# Reading an Antibody Interface, One Change at a Time

Let us begin with the surface. The antibody covered a patch of helices lined with greasy and aromatic side chains, with acidic and basic residues among them. Beside the helices lay the edge of a strand and a few loops. The target was a polymerase nucleotidyl transferase domain-containing protein from Bacteria, and the sequence shown may be one domain of it.

Target sequence: MDGGVEVNVLSETIRKEIRPRLEKAFRGRFRGALLFGSEARNEAGEDSDLDLMVLLEAPVRLGRDLETIVRALYPLQLQVDRPIHALPVSSDAFEAGEYGIYRNARREGCYL

The binder was an antibody Fv, a heavy and a light variable domain. Its residues carry the prefixes H: and L:, and numbering runs sequentially along each chain.

Starting antibody: VH: QVQLVQSGAEVKKPGASVKVSCKASGYTFIFYLMQWVRQAPGQGLEWMGEINPKNGNTEYTENFKDRVTMTRDTSTSTVYMELSSLRSEDTAVYYCARLEILSIVQLALFVWGQGTLVTVSS VL: DIQMTQSPSSLSASVGDRVTITCGASENVLDVLNWYQQKPGKAPKLLIYGASSLADGVPSRFSGSGSGTDFTLTISSLQPEDFATYYCQNVLRTPHTFGQGTKVEIK

Predicted starting complex, target first:
Amino acid sequence: MDGGVEVNVLSETIRKEIRPRLEKAFRGRFRGALLFGSEARNEAGEDSDLDLMVLLEAPVRLGRDLETIVRALYPLQLQVDRPIHALPVSSDAFEAGEYGIYRNARREGCYL
Amino acid sequence: QVQLVQSGAEVKKPGASVKVSCKASGYTFIFYLMQWVRQAPGQGLEWMGEINPKNGNTEYTENFKDRVTMTRDTSTSTVYMELSSLRSEDTAVYYCARLEILSIVQLALFVWGQGTLVTVSS
Amino acid sequence: DIQMTQSPSSLSASVGDRVTITCGASENVLDVLNWYQQKPGKAPKLLIYGASSLADGVPSRFSGSGSGTDFTLTISSLQPEDFATYYCQNVLRTPHTFGQGTKVEIK
Repeated sequence: MDGGVEVNVLSETIRKEIRPRLEKAFRGRFRGALLFGSEARNEAGEDSDLDLMVLLEAPVRLGRDLETIVRALYPLQLQVDRPIHALPVSSDAFEAGEYGIYRNARREGCYL
Repeated sequence: QVQLVQSGAEVKKPGASVKVSCKASGYTFIFYLMQWVRQAPGQGLEWMGEINPKNGNTEYTENFKDRVTMTRDTSTSTVYMELSSLRSEDTAVYYCARLEILSIVQLALFVWGQGTLVTVSS
Repeated sequence: DIQMTQSPSSLSASVGDRVTITCGASENVLDVLNWYQQKPGKAPKLLIYGASSLADGVPSRFSGSGSGTDFTLTISSLQPEDFATYYCQNVLRTPHTFGQGTKVEIK
């Protein structure tokens, strides 16, 4: 499998740089990050989004926490051809599986 | 065929309240923030606030936070914007719009309601 | 709050003209900025998102550029349907403030 190595290398590079940036930005609120959707299922096409959940200590304030994510990950977005799509999520709500997207991400996601 | 359909025009007196509805269809309601934007006659667009339909959390522009309340009913896929203590300068068209997040740097209001004219006159 | 200042407030132009509208932000908004077109009696219509990405169905004569605090919307060859009011919008930080608008009128 020759073409698959290039896709995996891109994912490993993204993994190595995403978590440290988020950890620095959120400090003690940071609880984890995972890829989900097509990238987590290894089904990503050439222009598939990179879908990311950012797990945080509550309360999550979507607007403010999204700005923090943007500032942390903007340099990476400049380096990759694929849109980064990030969702800040309460770690407690995620672990409880409050919504179907959380349950799917827990089942299929890749922790960074 | 994402659609946002707003309630009809309203005429109010100063000091009254108005509650505008915005019914969403064609998508999963709780996955997208809903924003409210108003436009006074002959004036520009003014961002009022947003609601997360998943949990009901809101954020308002400082000028409105003491008078505006945004709510939602997930069973009918409807958001509401209530503005109290109305003044003549609150005469405007009020829009709901769905925030679409395509990436960490690409956020936009692709789908807008048709607008609701609220007229405040003595 | 991040203030968005458009220039000019209005302009008159002829069909075929190149039109340039600027938007200045009071703080660095990266490239997290949108442009909208609005015709009388209608809701705004998204033209540009992420400072430079064309929304689906928007003609290629529209383009956006800039980052940080200075942004430009360009219409390379003005068409009759382009006479409207144009707004920039910060979407980095709430409130997602709009510029005051630029009215493009027929000369």

Every structure here was computed, and the binding outcomes are forecasts of interface quality with no laboratory evidence behind them.

In the starting model, H:Ile104 sat at the center, against target Val70, Leu73, Gln77, Ile84 and Ala86, and its backbone hydrogen-bonded to the backbone of target Ile84. H:Val105, L:Leu30 and L:Asp31 gathered around target Tyr74. L:Arg93 formed a salt bridge with target Glu67, although target Arg71, of like charge, was close by. At the other edge, H:Ile30 and H:Lys54 lay against target Tyr99, and H:Leu33 met target Leu62.

## 1. H:Leu107Arg

The first design carried one change in CDR-H3, H:Leu107Arg, and it was predicted to be beneficial. The old leucine only grazed target Leu66. The arginine stayed at the margin too, coming lightly near target Leu66 and Val70. Contacts this slight do not explain the gain, though a charged side chain often sits comfortably at an interface's edge, where water can reach it. The arginine was carried forward.

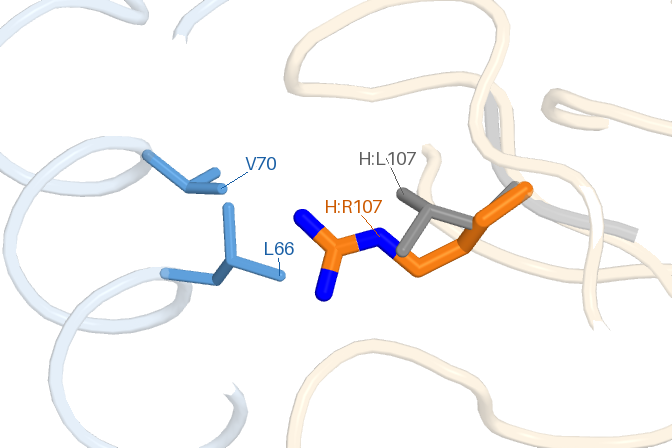
H:Leu107Arg, with the old side chain in gray, the new one in orange, and target Leu66 and Val70 in blue. Dashes in these pictures mark polar contacts in a single prediction; only those that persist from model to model count as bonds in the text.

## 2. L:Asp31Met

Next came L:Asp31Met in CDR-L1, which was favored by the calculation. Both the aspartate and the methionine packed against target Tyr74. The likely reason is polarity: a nonpolar side chain suits an aromatic ring better than a charged carboxylate does. Methionine joined the parent sequence.

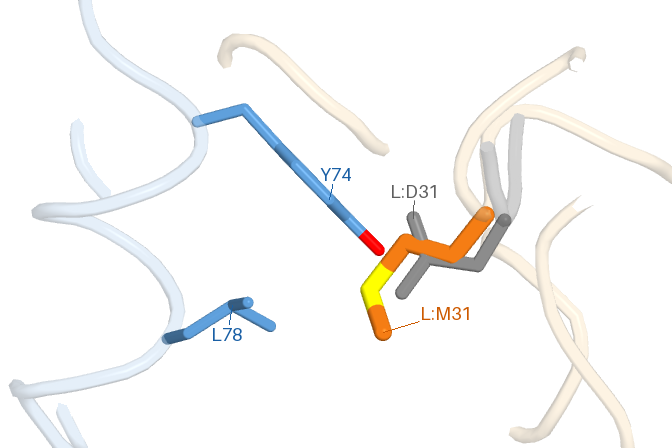
L:Asp31Met beside target Tyr74 and Leu78.

## 3. L:Met31Leu

The third design stayed at that position with L:Met31Leu, and it was expected to hurt. Leucine is also nonpolar, and it still packed on target Tyr74, so the listed contacts do not account for the loss. Perhaps methionine's longer side chain suited the spot better. The parent sequence kept its methionine.

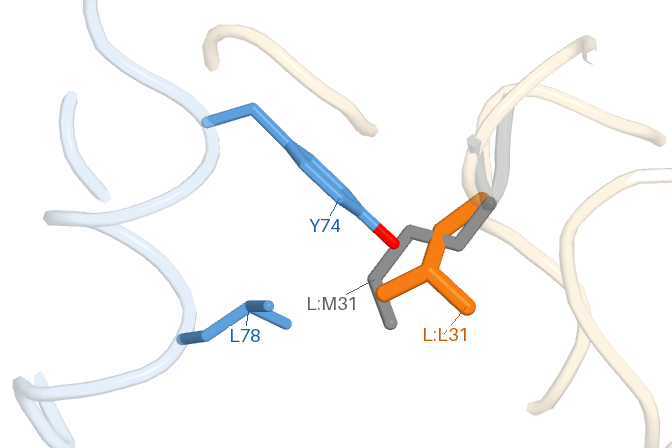
L:Met31Leu beside target Tyr74 and Leu78.

## 4. L:Leu30Val

One residue earlier in CDR-L1, L:Leu30Val was disfavored by the calculation. The parent leucine packed on target Tyr74. Valine held that contact and added target Arg71, but its neighbors shifted: L:Met31 left Tyr74 for target Leu78, H:Ile104 moved off target Val70 and onto His85, and H:Leu33 lost target Leu62. A backbone hydrogen bond from L:Asn28 to target Arg71 appeared as well. The shorter side chain may have filled the space less well. Leucine stayed.

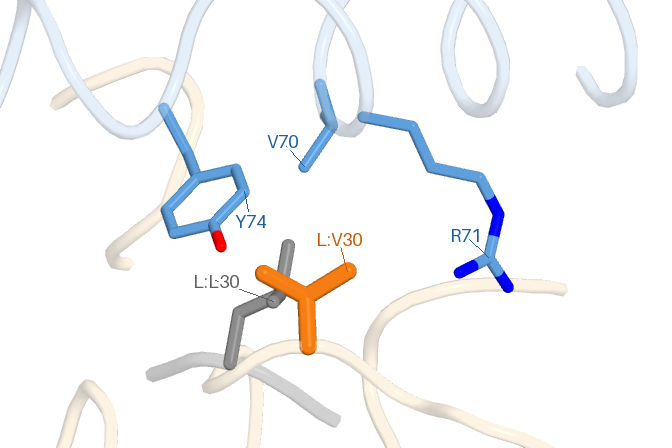
L:Leu30Val with target Val70, Arg71 and Tyr74.

## 5. L:Arg93Leu

In CDR-L3, L:Arg93Leu was predicted to be strongly deleterious. In the parent, this arginine packed on target Glu67 and formed a salt bridge with it, despite target Arg71 nearby. The model of the leucine version gave no reliable placement, so its new contacts cannot be read. Still, leucine carries no charge to pair with the glutamate, which probably mattered. The change was dropped.

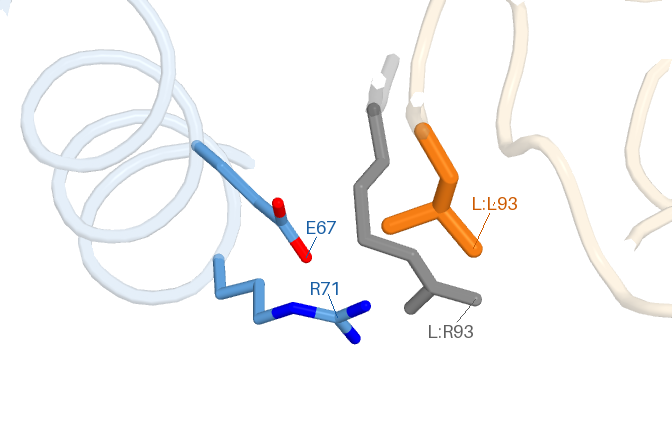
L:Arg93Leu with target Glu67 and Arg71.

## 6. H:Leu33Phe/L:Leu30Arg

The sixth design joined two changes in separate chains, H:Leu33Phe in CDR-H1 and L:Leu30Arg in CDR-L1. Together they were predicted to be severely damaging. The old leucines had packed on target Leu62 and target Tyr74 respectively, and again the model did not settle on a trustworthy arrangement. Phenylalanine brought extra bulk, and arginine brought positive charge to a region that includes target Arg71. Either could have done harm, and this pair cannot separate them. The parent sequence stood.

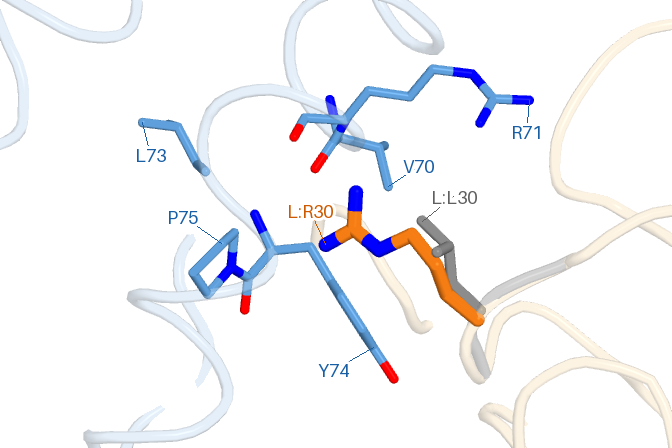
L:Leu30Arg laid onto the earlier design's pose, with target Val70, Arg71, Leu73, Tyr74 and Pro75.

## 7. H:Gln106Lys

Back in CDR-H3, H:Gln106Lys was expected to hurt. The glutamine had brushed target Pro83, and the lysine held no steady contact with the target at all. Losing so light a touch hardly explains the result, so the cause stays open. Glutamine was retained.

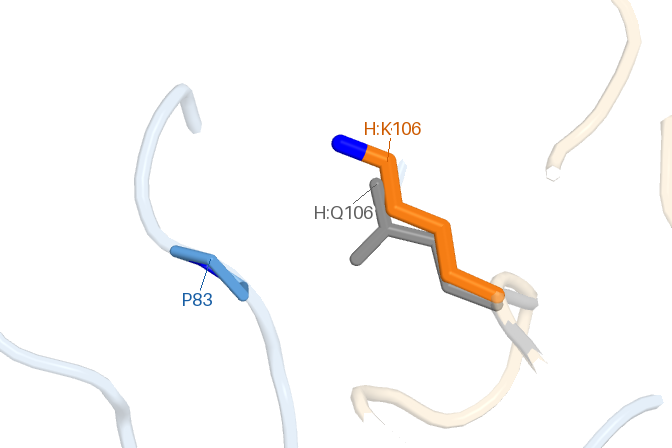
H:Gln106Lys near target Pro83.

## 8. H:Lys54Leu

In CDR-H2, H:Lys54Leu was disfavored by the calculation. The lysine packed on target Tyr99. The leucine did too, and its backbone even gained a hydrogen bond to that tyrosine. On contacts alone this looked like a fair exchange, so they do not explain the penalty. The loss of positive charge is one possibility. Lysine remained in the parent sequence.

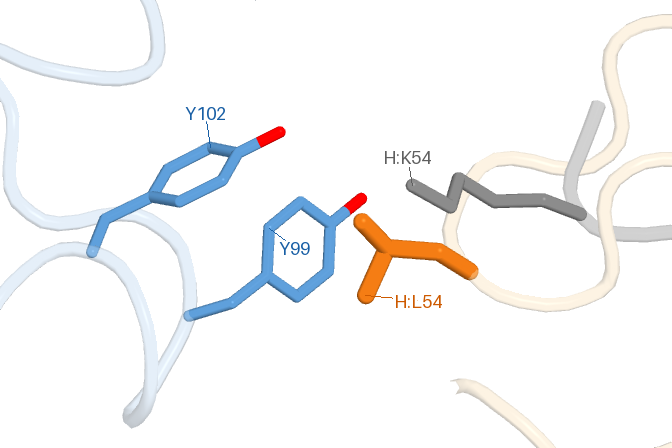
H:Lys54Leu with target Tyr99 and Tyr102.

## 9. H:Val105Gly

H:Val105Gly, in CDR-H3, was predicted to be highly damaging. The parent valine packed on target Tyr74 and Gln77, while the glycine merely neared target Val70. H:Ile104 picked up a contact with Tyr74, and H:Lys54 gained a hydrogen bond to target Tyr102, yet neither made up the difference. Glycine has no side chain to cover a greasy surface, which probably accounts for much of the loss. Valine stayed.

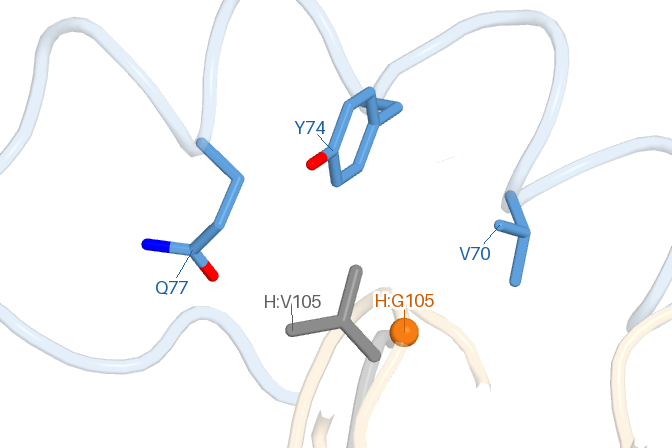
H:Val105Gly with target Val70, Tyr74 and Gln77.

## 10. H:Ile104Val

Next door, H:Ile104Val was a much gentler change on paper, and it too was predicted to be strongly deleterious. Valine kept the packing on target Val70, Leu73, Gln77 and Ile84, and kept the backbone pairing with Ile84. New contacts even appeared elsewhere, including a backbone hydrogen bond from H:Ile101 to target His85. What valine lacks is size, so the likely cause is a less well-filled hydrophobic center. The isoleucine was kept.

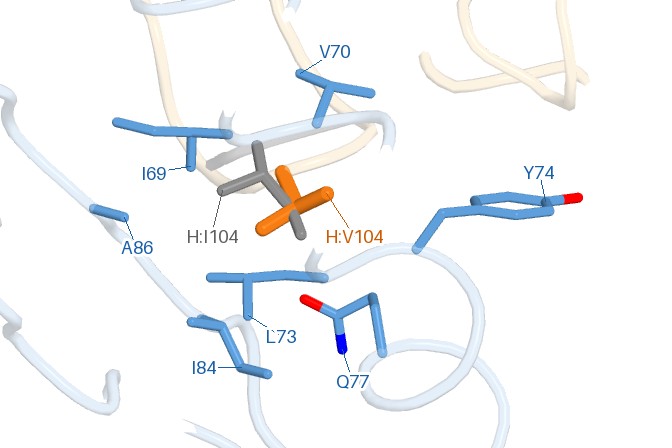
H:Ile104Val with target Ile69, Val70, Leu73, Tyr74, Gln77, Ile84 and Ala86.

## 11. L:Leu30Gly/L:Leu92Ile

Two light-chain changes came together here, L:Leu30Gly in CDR-L1 and L:Leu92Ile in CDR-L3, and the calculation strongly disfavored the pair. Before, L:Leu30 packed on target Tyr74, and L:Leu92 on target Glu67 and Val70. The new model was too uncertain to read contacts from. Glycine removed a whole nonpolar side chain, whereas isoleucine is close to leucine in size and polarity, so suspicion falls on the glycine, without proof. Neither change was carried forward.

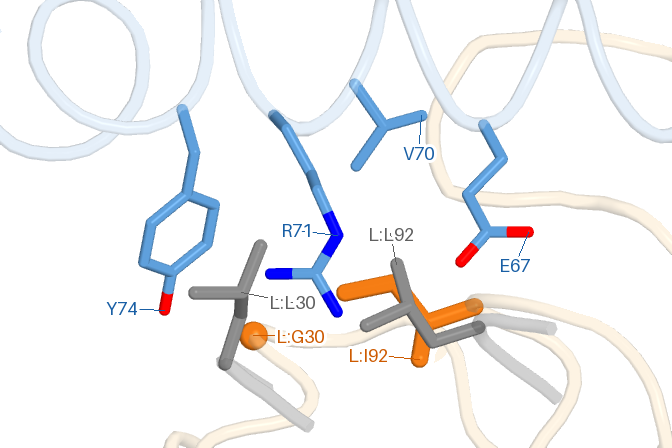
L:Leu30Gly and L:Leu92Ile with target Glu67, Val70, Arg71 and Tyr74.

## 12. H:Asn52Asp

H:Asn52Asp, in CDR-H2, was predicted to be advantageous. The asparagine had no steady contact with the target, and the aspartate came only lightly near target Leu62. Meanwhile H:Ile30 and H:Phe31 both settled against target Tyr99. That added packing may explain the benefit better than the aspartate's own touch. The aspartate entered the parent sequence.

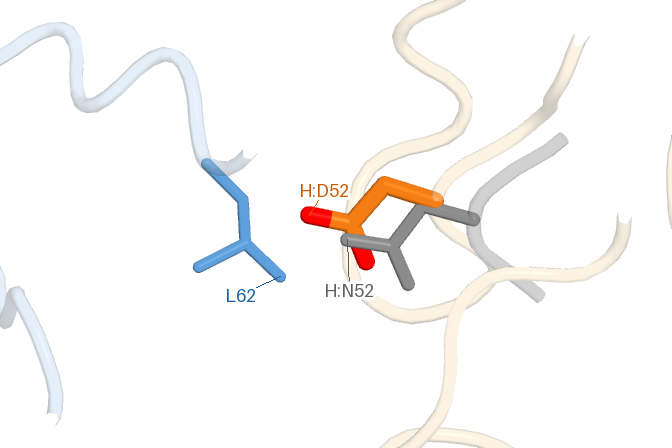
H:Asn52Asp near target Leu62.

## 13. H:Ser103Gly/L:Leu92Ile

L:Leu92Ile returned, this time with H:Ser103Gly in CDR-H3, and the pair was predicted to be neutral. The serine had skirted target Pro83, Ile84 and His85, and the glycine kept only the last two. Isoleucine still packed on target Val70 but let go of Glu67. Elsewhere, the side chain of H:Arg107 gained a hydrogen bond to the backbone of target Leu66, which may have offset those losses. With nothing gained overall, the parent sequence was unchanged.

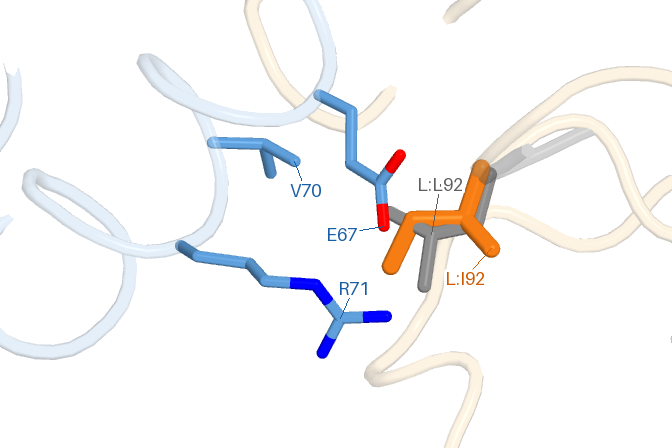
L:Leu92Ile with target Glu67, Val70 and Arg71.

## 14. H:Tyr32Thr/H:Asn55Asp

This design paired H:Tyr32Thr in CDR-H1 with H:Asn55Asp in CDR-H2, and the combination was expected to help. The tyrosine had no steady target contact, while the threonine lightly met target Leu62. At position 55, both residues only skimmed target Val60. The larger shift was in their neighbors: H:Phe31 left target Tyr99 for Leu87 and Val89, and H:Ile30 reached Tyr102, though L:Leu92 gave up Val70. Better burial of H:Phe31 is a plausible reason, but the two changes cannot be credited separately. Both were carried forward.

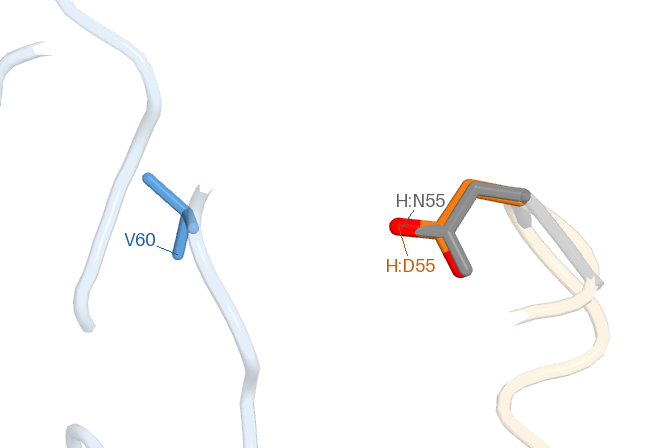
H:Asn55Asp near target Val60.

## The final antibody

That last design was the overall best, and it was predicted to be far better than the starting antibody. It carried H:Tyr32Thr, H:Asn52Asp, H:Asn55Asp, H:Leu107Arg and L:Asp31Met.

Final antibody: VH: QVQLVQSGAEVKKPGASVKVSCKASGYTFIFTLMQWVRQAPGQGLEWMGEIDPKDGNTEYTENFKDRVTMTRDTSTSTVYMELSSLRSEDTAVYYCARLEILSIVQRALFVWGQGTLVTVSS VL: DIQMTQSPSSLSASVGDRVTITCGASENVLMVLNWYQQKPGKAPKLLIYGASSLADGVPSRFSGSGSGTDFTLTISSLQPEDFATYYCQNVLRTPHTFGQGTKVEIK

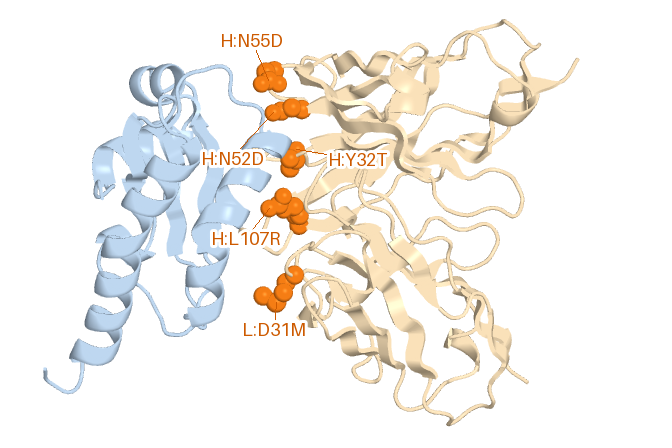
The whole final complex, target in pale blue and binder in pale orange, with the side chains that differ from the start as orange spheres.

## What this target wants from a binder

The predictions favor a greasy center. H:Ile104 carried it, and even valine was costly there. H:Val105 needed a real side chain against target Tyr74, not glycine. Around that same tyrosine, leucine at L:30 and methionine at L:31 did best. Valine at L:30 was predicted to be worse, while arginine and glycine failed there only in company with other changes.

Charge mattered at the rim. The predictions favored arginine at L:93, facing target Glu67, over an uncharged leucine. In the final model that arginine still packed on Glu67, though no salt bridge was evident, and target Arg71 remained an unfriendly neighbor for positive charge. H:Glu59 formed salt bridges with target Arg61 and Arg64, so acidic residues seem welcome on that side. Arginine at H:107 and lysine at H:54 were also favored over leucine, for reasons the contacts leave unclear.

At the far edge, H:Ile30 and H:Phe31 offered nonpolar bulk to target Leu87, Val89, Tyr99 and Tyr102. L:Leu92 tolerated isoleucine when paired with H:Ser103Gly. What the predictions advise against is trimming the central side chains, removing the charge at L:93, or placing lysine at H:106.